Side-chain replacements in a minibinder against an OsmC family protein from Rhodocytophaga

Target sequence: MNSSAKKVLVVVEKDTFTASIRTHTHSFTIDEPIEVGGNNLGPDPYEVLLGALGACTAITLRMYAANKGWPLTRISVSLAHQKIYNQDCQNCEQNSARLDNIEKVLYLEGNLSEMQLERLKIIADKCPVHKTLVAGMSITSSLAVPPV

Starting binder sequence: DNEYIRQFILEEYELLMELAYADFEDDAAAEIKKNGKISKEKLEELANEAYKDLKRIYKEAVKEHPDLAKQIYKIYKKYEKKVDDLYKELKKKN

A model of the two together, with the target as the first chain:
């Protein structure tokens, strides 16, 4: 097995939507709102998706600015997810599929020039998670016997 | 665990090198959009900036992580080749 692969284990027990996630050295909870039958014990799956994208964006900006010696201090990323329907997409009528849209708004603090801010805006879209989501990925499923 | 940390380090330096290449790619594209073409002098300037950035990242990475020098060198040569290839492509088209 490739030792570089990222691995997580997700468990949902019977009669709940609450998901326990275990990573290499951490754990956290994903859930659903009470209004839809969840227990509201954590963010929903799309909130975590947005959080992962925002964190990856901010970390990439931090690394880039540090490498350039640029005085980037606080990084805030506000993210919103929404579906886009046919009125916003010329190809959507032929597909009839809804399109997912994620907007990222960057708040970059520090003694930075306009040129540096414009470069950071461009770099924000080059984080690995952003590139992966835009390109798409192969997702496969299989069944296995639970380990003892 | 040490293997997890080593892989994380390699991934972060690869990202920095990828971004150094991306600066070259983006700056060359912007020059072509602005002027319809890119001069030989400007293309060489941008490529040389990318080579300098890649070498600096490589030297810092090996200094900080000498036990990973071989793997870091492979990543550095990968992105050096990407800069070479783009430079040759743009020189031929202009």
């Amino acid at each position: 097995m490739n030792s570089s692969a990222k691995k997580v284990l997700v468990v949902v027990e019977k009669d709940t939507f609450t998901a326990s996630i275990r990573t290499h050295t951490h754990s956290f909870t994903i859930d659903e709102p009470i209004e839809v039958g969840g227990n509201n014990l954590g963010p929903d799956p799309y909130e975590v998706l947005l959080g992962a994208l925002g964190a990856c964006t901010a970390i990439t900006l931090r690394m880039y600015a540090a490498n350039k010696g640029w005085p980037l201090t606080r990084i805030s990323v506000s993210l919103a997810h929404q579906k886009i329907y046919n009125q916003d997409c010329q190809n959507c009528e032929q597909n009839s599929a809804r399109l997912d849209n994620i907007e990222k708004v960057l708040y970059l603090e520090g003694n930075l020039s306009e040129m540096q801010l414009e470069r950071l805006k461009i770099i924000a879209d080059k984080c690995p998670v952003h590139k992966t989501l835009v390109a798409g990925m192969s997702i496969t499923s299989s069944l296995a016997v639970p380990p003892v | 665990d040490n293997e997890y940390i080593r892989q994380f380090i390699l991934e972060e330096y690869e990202l920095l090198m990828e971004l150094a290449y991306a600066d070259f790619e983006d700056d060359a594209a912007a020059e072509i959009k602005k002027n319809g073409k890119i001069s030989k002098e400007k293309l060489e300037e941008l490529a040389n900036e990318a080579y300098k950035d890649l070498k600096r990242i490589y030297k810092e990475a090996v200094k900080e992580h000498p036990d990973l020098a071989k793997q870091i060198y492979k990543i550095y040569k990968k992105y050096e080749k990407k800069v070479d290839d783009l430079y040759k492509e743009l020189k031929k088209k202009n």

All structures and binding effects described here were predicted by computation, and none was measured in a laboratory.

1. The mutant p.Glu12Gln/p.Glu14Asp/p.Asp85Glu was expected to leave binding about as it was. On binder helix 1, Gln12 rested against target Met63 just as Glu12 had, suggesting that this contact needed no charge. Positions 14 and 85 had no lasting contact before or after. The starting design remained the parent sequence.

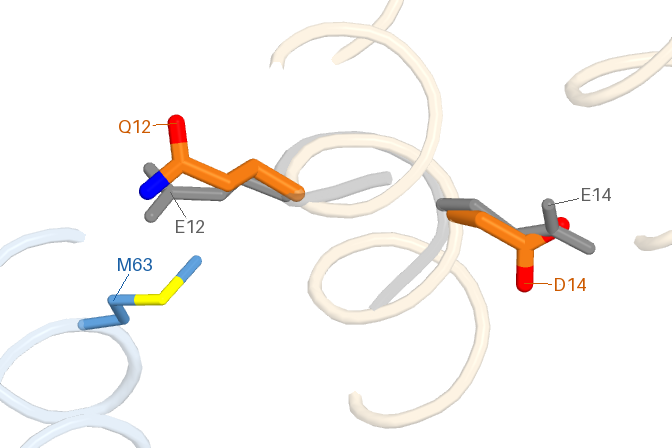
Close-up of p.Glu12Gln/p.Glu14Asp with target Met63, showing old side chains in gray, new ones in orange and target residues in blue. These views use one predicted model apiece and draw its polar contacts as dashes; the text follows the consensus of the predictions, so the two can differ.

2. Computationally, the binder carrying p.Leu16Tyr/p.Arg56Asp/p.Ile57Ser bound far less favorably than the parent sequence. Tyr16 kept the leucine's contacts with target Met63 and Asn67, but binder helix 2 let go of Asn67, losing both the Arg56 hydrogen bond and the Ile57 packing. That loss, the bulkier ring at 16, or both may have been responsible.

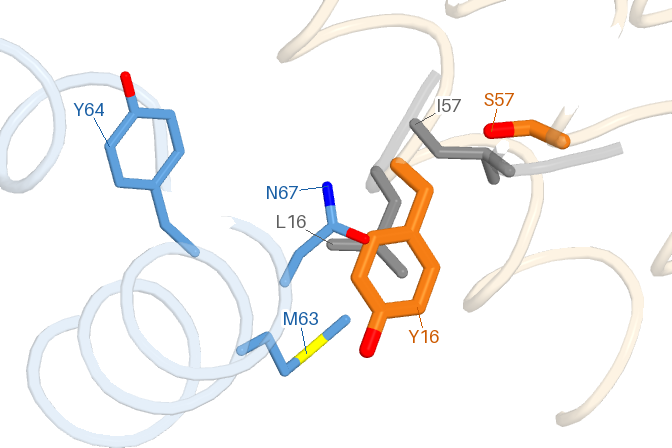
Replacements p.Leu16Tyr/p.Ile57Ser with target Met63, Tyr64 and Asn67.

3. Introduced into this binder, p.Leu15Phe/p.Asp53Glu/p.Glu60Leu was a setback for predicted binding. Leu15 had nestled against target Thr60, Met63 and Pro128, whereas Phe15 missed Met63. Position 53 traded a salt bridge with target Lys68 for a hydrogen bond to Asn67, and binder position 60 stayed unengaged. Binder Gln7 and Glu11 also lost target Ser4 and Lys6, perhaps because the rigid ring shifted helix 1.

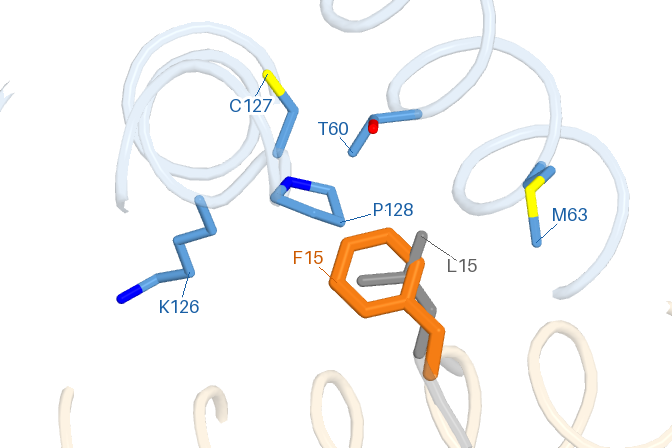
Replacement p.Leu15Phe with target Thr60, Met63, Lys126, Cys127 and Pro128.

4. The mutant p.Tyr4Phe/p.Glu11Lys/p.Leu16Phe gave a large loss of predicted affinity. In the parent sequence, Tyr4 lay against target His24, Glu11 paired with target Lys6, and Leu16 touched target Met63 and Asn67. The mutant could not be placed reliably, so its contacts were unknown. Repulsion between the new lysine and target Lys6 was one plausible contributor.

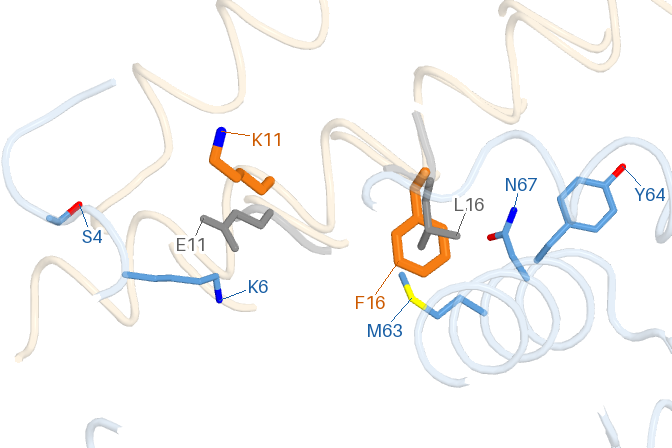
Replacements p.Glu11Lys/p.Leu16Phe with target Ser4, Lys6, Met63, Tyr64 and Asn67.

5. With p.Glu18Leu/p.Asp23Glu/p.Arg56Phe on the binder, computed affinity decreased sharply relative to the parent sequence. Leu18 only grazed its former salt-bridge partner, target Lys131, and Phe56 brushed target Asn67 without the arginine's hydrogen bond. Glu23 kept the aspartate's hydrogen bond to target Tyr64 and salt bridges to Lys68 and Arg119, although its packing moved from Tyr64 to Arg119. Nonpolar groups facing polar partners, or the longer acid, may have fitted poorly.

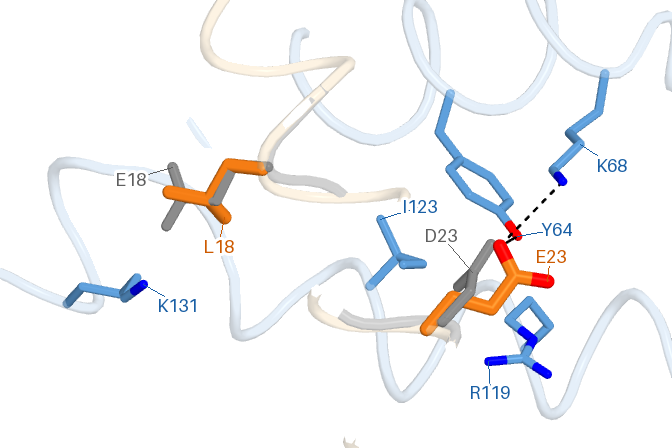
Replacements p.Glu18Leu/p.Asp23Glu with target Tyr64, Lys68, Arg119 and Lys131.

6. Against the target, the p.Leu15Met/p.Leu16Tyr/p.Asp53Phe/p.Arg56Gln form was predicted to perform far worse than the parent sequence. No trustworthy binding mode emerged. Both leucines had packed around target Met63, while Asp53 and Arg56 had held target Lys68 and Asn67, so nonpolar fit and polar pairing were probably disturbed together.

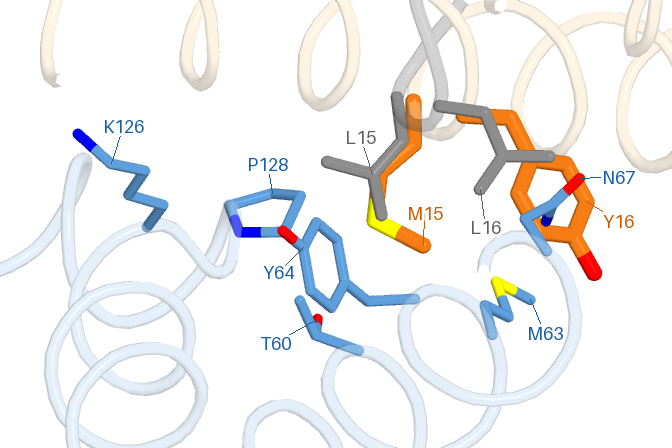
Replacements p.Leu15Met/p.Leu16Tyr with target Thr60, Met63, Asn67 and Pro128.

7. The mutant p.Asp1Phe/p.Glu12Val/p.Leu16Lys was expected to weaken binding greatly. The binder's first residue lost its contact with target His24, while Val12 still met target Met63. Lys16 hardly reached Met63 and lost the leucine's contact with target Asn67. A charged side chain likely made a poor neighbor for the nonpolar methionine, though this replacement was not tested alone.

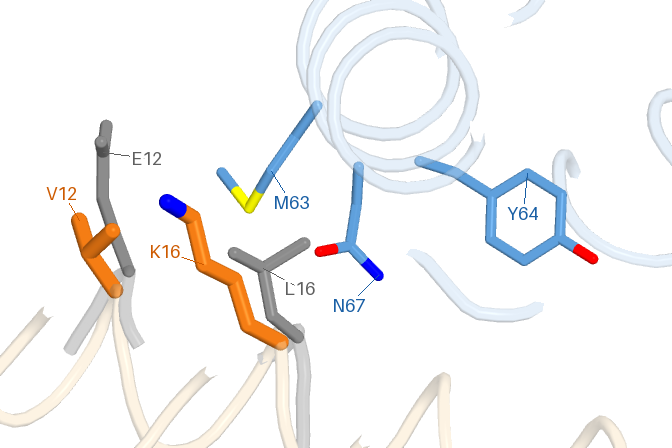
Replacements p.Glu12Val/p.Leu16Lys with target Met63, Tyr64 and Asn67.

8. Computationally, the binder carrying p.Asp1Thr/p.Leu16Phe/p.Asp26Met bound unfavorably compared with the parent sequence. Thr1 stayed on target His24, and Phe16 on target Met63 and Asn67. Met26 exchanged a salt bridge with target Lys126 for packing against Arg119, Ile122 and Ile123, and binder Asp53 lost its bridge to target Lys68. The added nonpolar contact apparently did not repay the lost charge pairs.

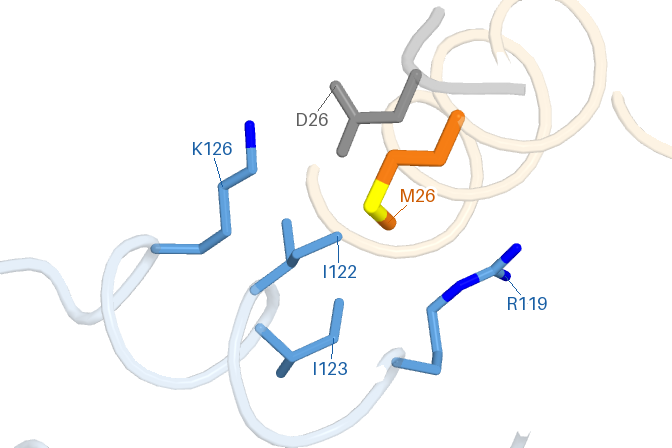
Replacement p.Asp26Met with target Arg119, Ile122, Ile123 and Lys126.

9. Introduced into this binder, p.Leu15Tyr/p.Leu16Ser/p.Asp53Trp/p.Arg56His was a major setback for predicted binding. The complex was too uncertain to read new contacts from. Serine was probably too small and polar to replace leucine beside target Met63, and tryptophan could not reproduce the aspartate's salt bridge to target Lys68, but the individual effects could not be separated.

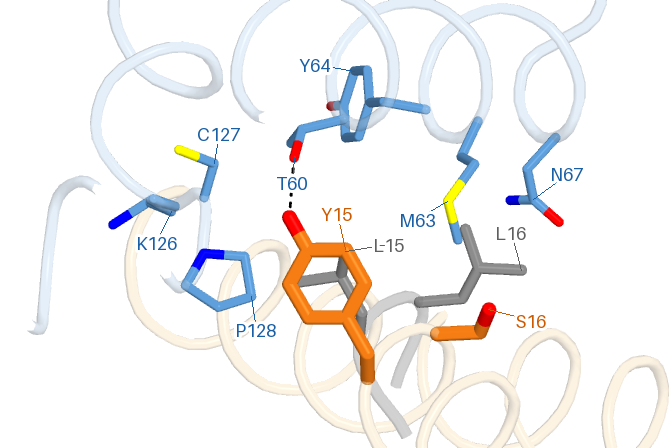
Replacements p.Leu15Tyr/p.Leu16Ser with target Thr60, Met63, Asn67 and Pro128.

10. The mutant p.Asp1His/p.Glu11Trp/p.Asp26Phe gave a loss of predicted affinity. His1 added a hydrogen bond to target His24. Trp11 and Phe26 gave up salt bridges with target Lys6 and Lys126 to lean on target Pro128 and Ile122, respectively. Binder Glu25 took over the pairing with Lys126, and binder Leu19 reached target Thr60. Despite these new contacts, the original acids seemed better suited to the target's lysines.

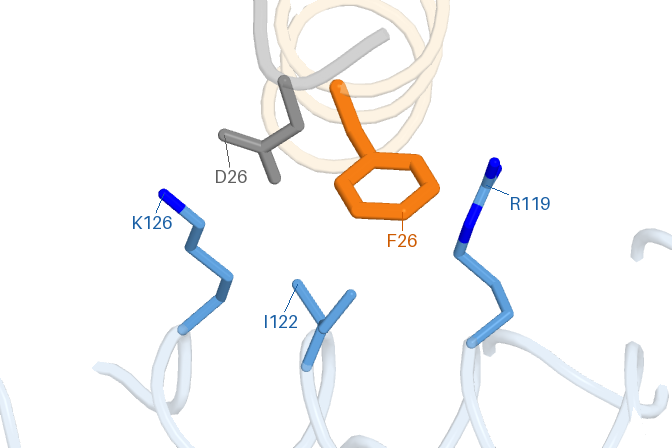
Replacement p.Asp26Phe with target Arg119, Ile122 and Lys126.

11. With p.Glu18Ala/p.Arg56Gln/p.Glu60Asp on the binder, computed affinity roughly matched the parent sequence, which was retained. The Glu18 salt bridge to target Lys131 and the Arg56 hydrogen bond to target Asn67 both disappeared, and binder position 60 again made no stable contact. Both interactions therefore looked dispensable, and their loss alone was unlikely to explain mutant 5.

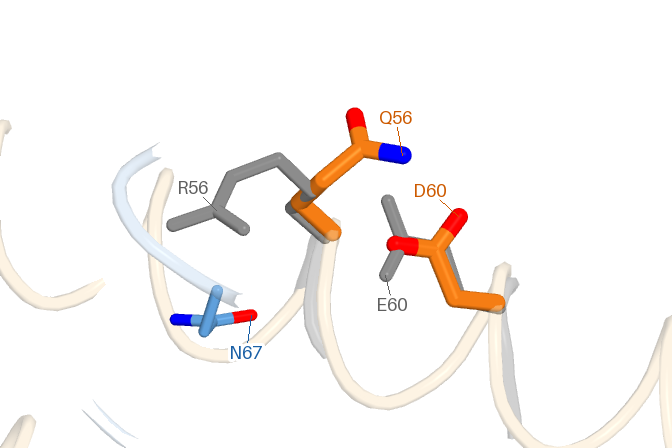
Replacements p.Arg56Gln/p.Glu60Asp with target Asn67.

12. Against the target, the p.Tyr4Lys/p.Asp23Phe/p.Asp27Trp form was modelled as performing far worse than the parent sequence. It had no dependable placement. Tyr4 had touched target His24, Asp23 had engaged target Tyr64, Lys68 and Arg119, and Asp27 had also paired with Arg119. Bulky aromatic rings presumably left that basic patch without its complementary charges.

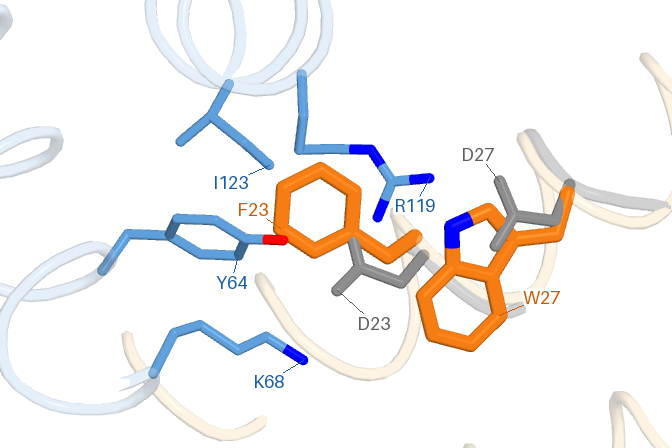
Replacements p.Asp23Phe/p.Asp27Trp, overlaid on the parent sequence's pose, with target Tyr64, Lys68, Arg119 and Ile123.

13. The mutant p.Phe8Glu/p.Ala22Ser/p.Asp53Asn/p.Arg56Lys was expected to improve binding. Phe8 had made no lasting contact, whereas Glu8 formed a salt bridge with target Lys6. Ser22 sat against target Lys126 as alanine had. Asn53 gave up the bridge to target Lys68 and hydrogen-bonded to Asn67, while Lys56 kept the arginine's bond to Asn67 and also reached its backbone. Target Arg119 switched from binder Asp27 to Asp26. Better polar pairing plausibly produced the gain, though no single replacement could be credited. This mutant became the parent sequence.

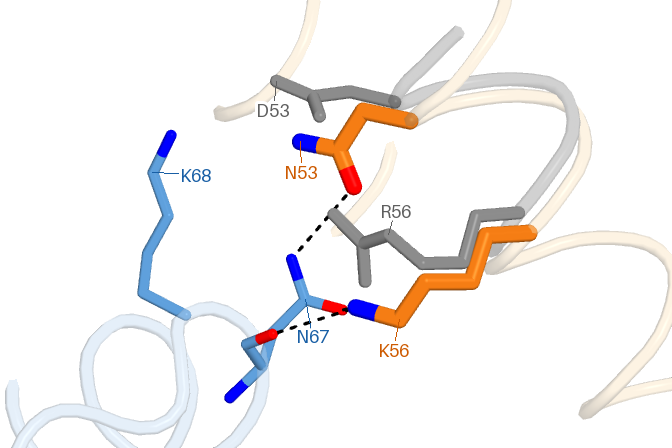
Replacements p.Asp53Asn/p.Arg56Lys with target Asn67 and Lys68.

14. Computationally, the binder carrying p.Tyr4Leu/p.Glu12Leu/p.Asp26Ser/p.Lys56Glu bound far less favorably than the new parent sequence. The leucines preserved contact with target His24 and Met63. Ser26 lost the bridges to target Arg119 and Lys126, although binder Asp27 and Glu25 picked them up. Glu56 disengaged from target Asn67, as did binder Leu16, Asn53 and Ile57. This wider release of Asn67 may have mattered more than any one bond.

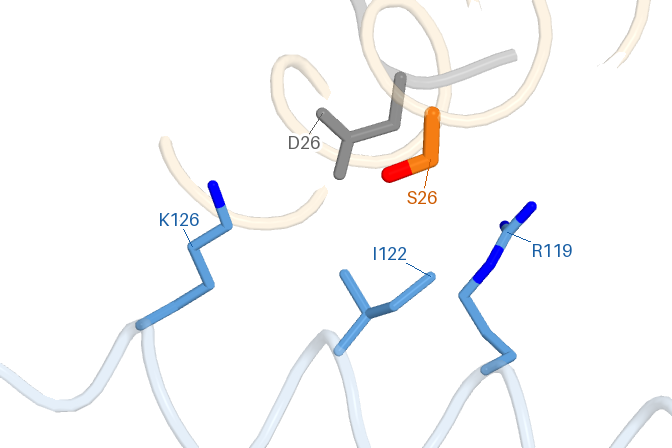
Replacement p.Asp26Ser with target Arg119, Ile122 and Lys126.

15. Introduced into the parent sequence, p.Tyr13Lys/p.Ala28Gly/p.Lys40Gln was an improvement for predicted binding. None of these positions touched the target consistently, before or after. Elsewhere, binder Ser22 gained a hydrogen bond to target Lys126, and target Arg119 returned from binder Asp26 to Asp27. The contacts did not clearly explain the gain, which may have been indirect. These replacements were carried forward.

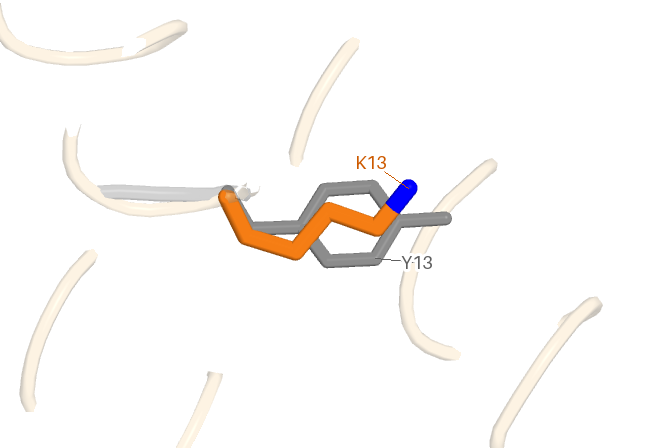
Replacement p.Tyr13Lys, with no target residue near enough to be drawn.

16. The mutant p.Leu15Asn/p.Leu16Val/p.Asp23Val gave a large loss of predicted affinity relative to the updated parent sequence. Its position on the target could not be established. Polar asparagine and shorter valine probably covered the surface around target Met63 less well than the leucines, and Val23 lacked the carboxylate that had engaged target Tyr64, Lys68 and Arg119.

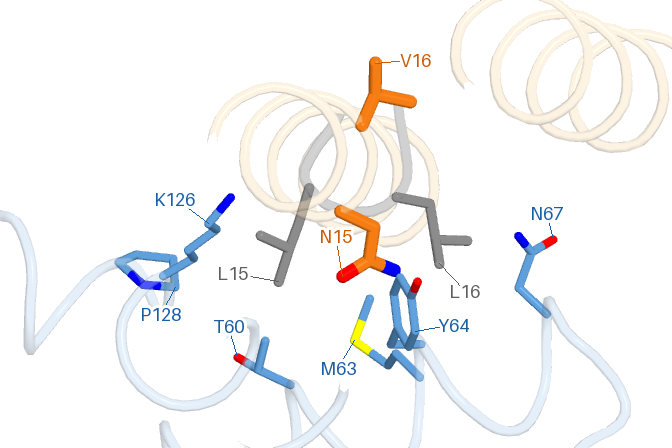
Replacements p.Leu15Asn/p.Leu16Val, overlaid on the parent sequence's pose, with target Thr60, Met63, Asn67 and Pro128.

The best design overall was mutant 15, which carried p.Phe8Glu/p.Tyr13Lys/p.Ala22Ser/p.Ala28Gly/p.Lys40Gln/p.Asp53Asn/p.Arg56Lys relative to the start. It was predicted to bind better than the starting binder, with a confidently modelled interface.

Final binder sequence: DNEYIRQEILEEKELLMELAYSDFEDDGAAEIKKNGKISQEKLEELANEAYKNLKKIYKEAVKEHPDLAKQIYKIYKKYEKKVDDLYKELKKKN

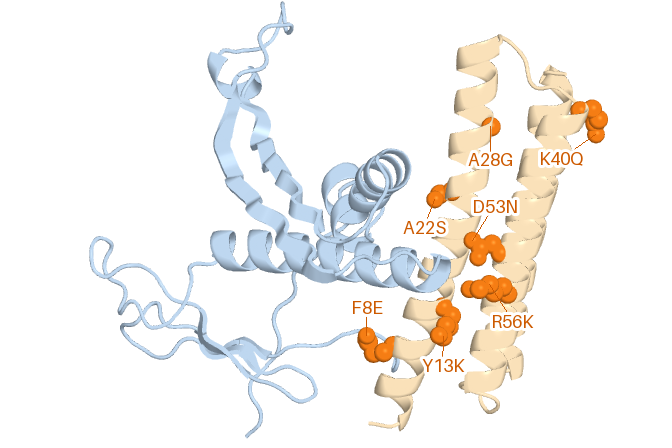
The whole final complex, with the target in pale blue, the binder in pale orange and side chains that differ from the start as orange spheres.

For this target, the predictions favored a binder helix with a leucine center flanked by acids. Binder Leu15 and Leu16 covered the surface around target Met63, and the never-replaced Leu19 lay against target Tyr64, Ile123 and Lys126. Toward one end, binder Glu8 and Glu11 paired with target Lys6, and Tyr4 met target His24. Toward the other, binder Asp23, Asp26 and Asp27 matched target Lys68, Arg119 and Lys126, with the small Ser22 adding a hydrogen bond. On helix 2, the favored arrangement gathered an amide at 53, a lysine at 56 and an isoleucine at 57 around target Asn67. The charges at binder positions 12 and 18 appeared optional.

The predictions argued against replacing binder Leu15, Leu16 or Asp23, exchanging the acids at 11 or 26 for hydrophobic bulk, and placing an acid at 56. Every mutant combined several replacements, so these preferences were inferred from recurring patterns and were not isolated effects.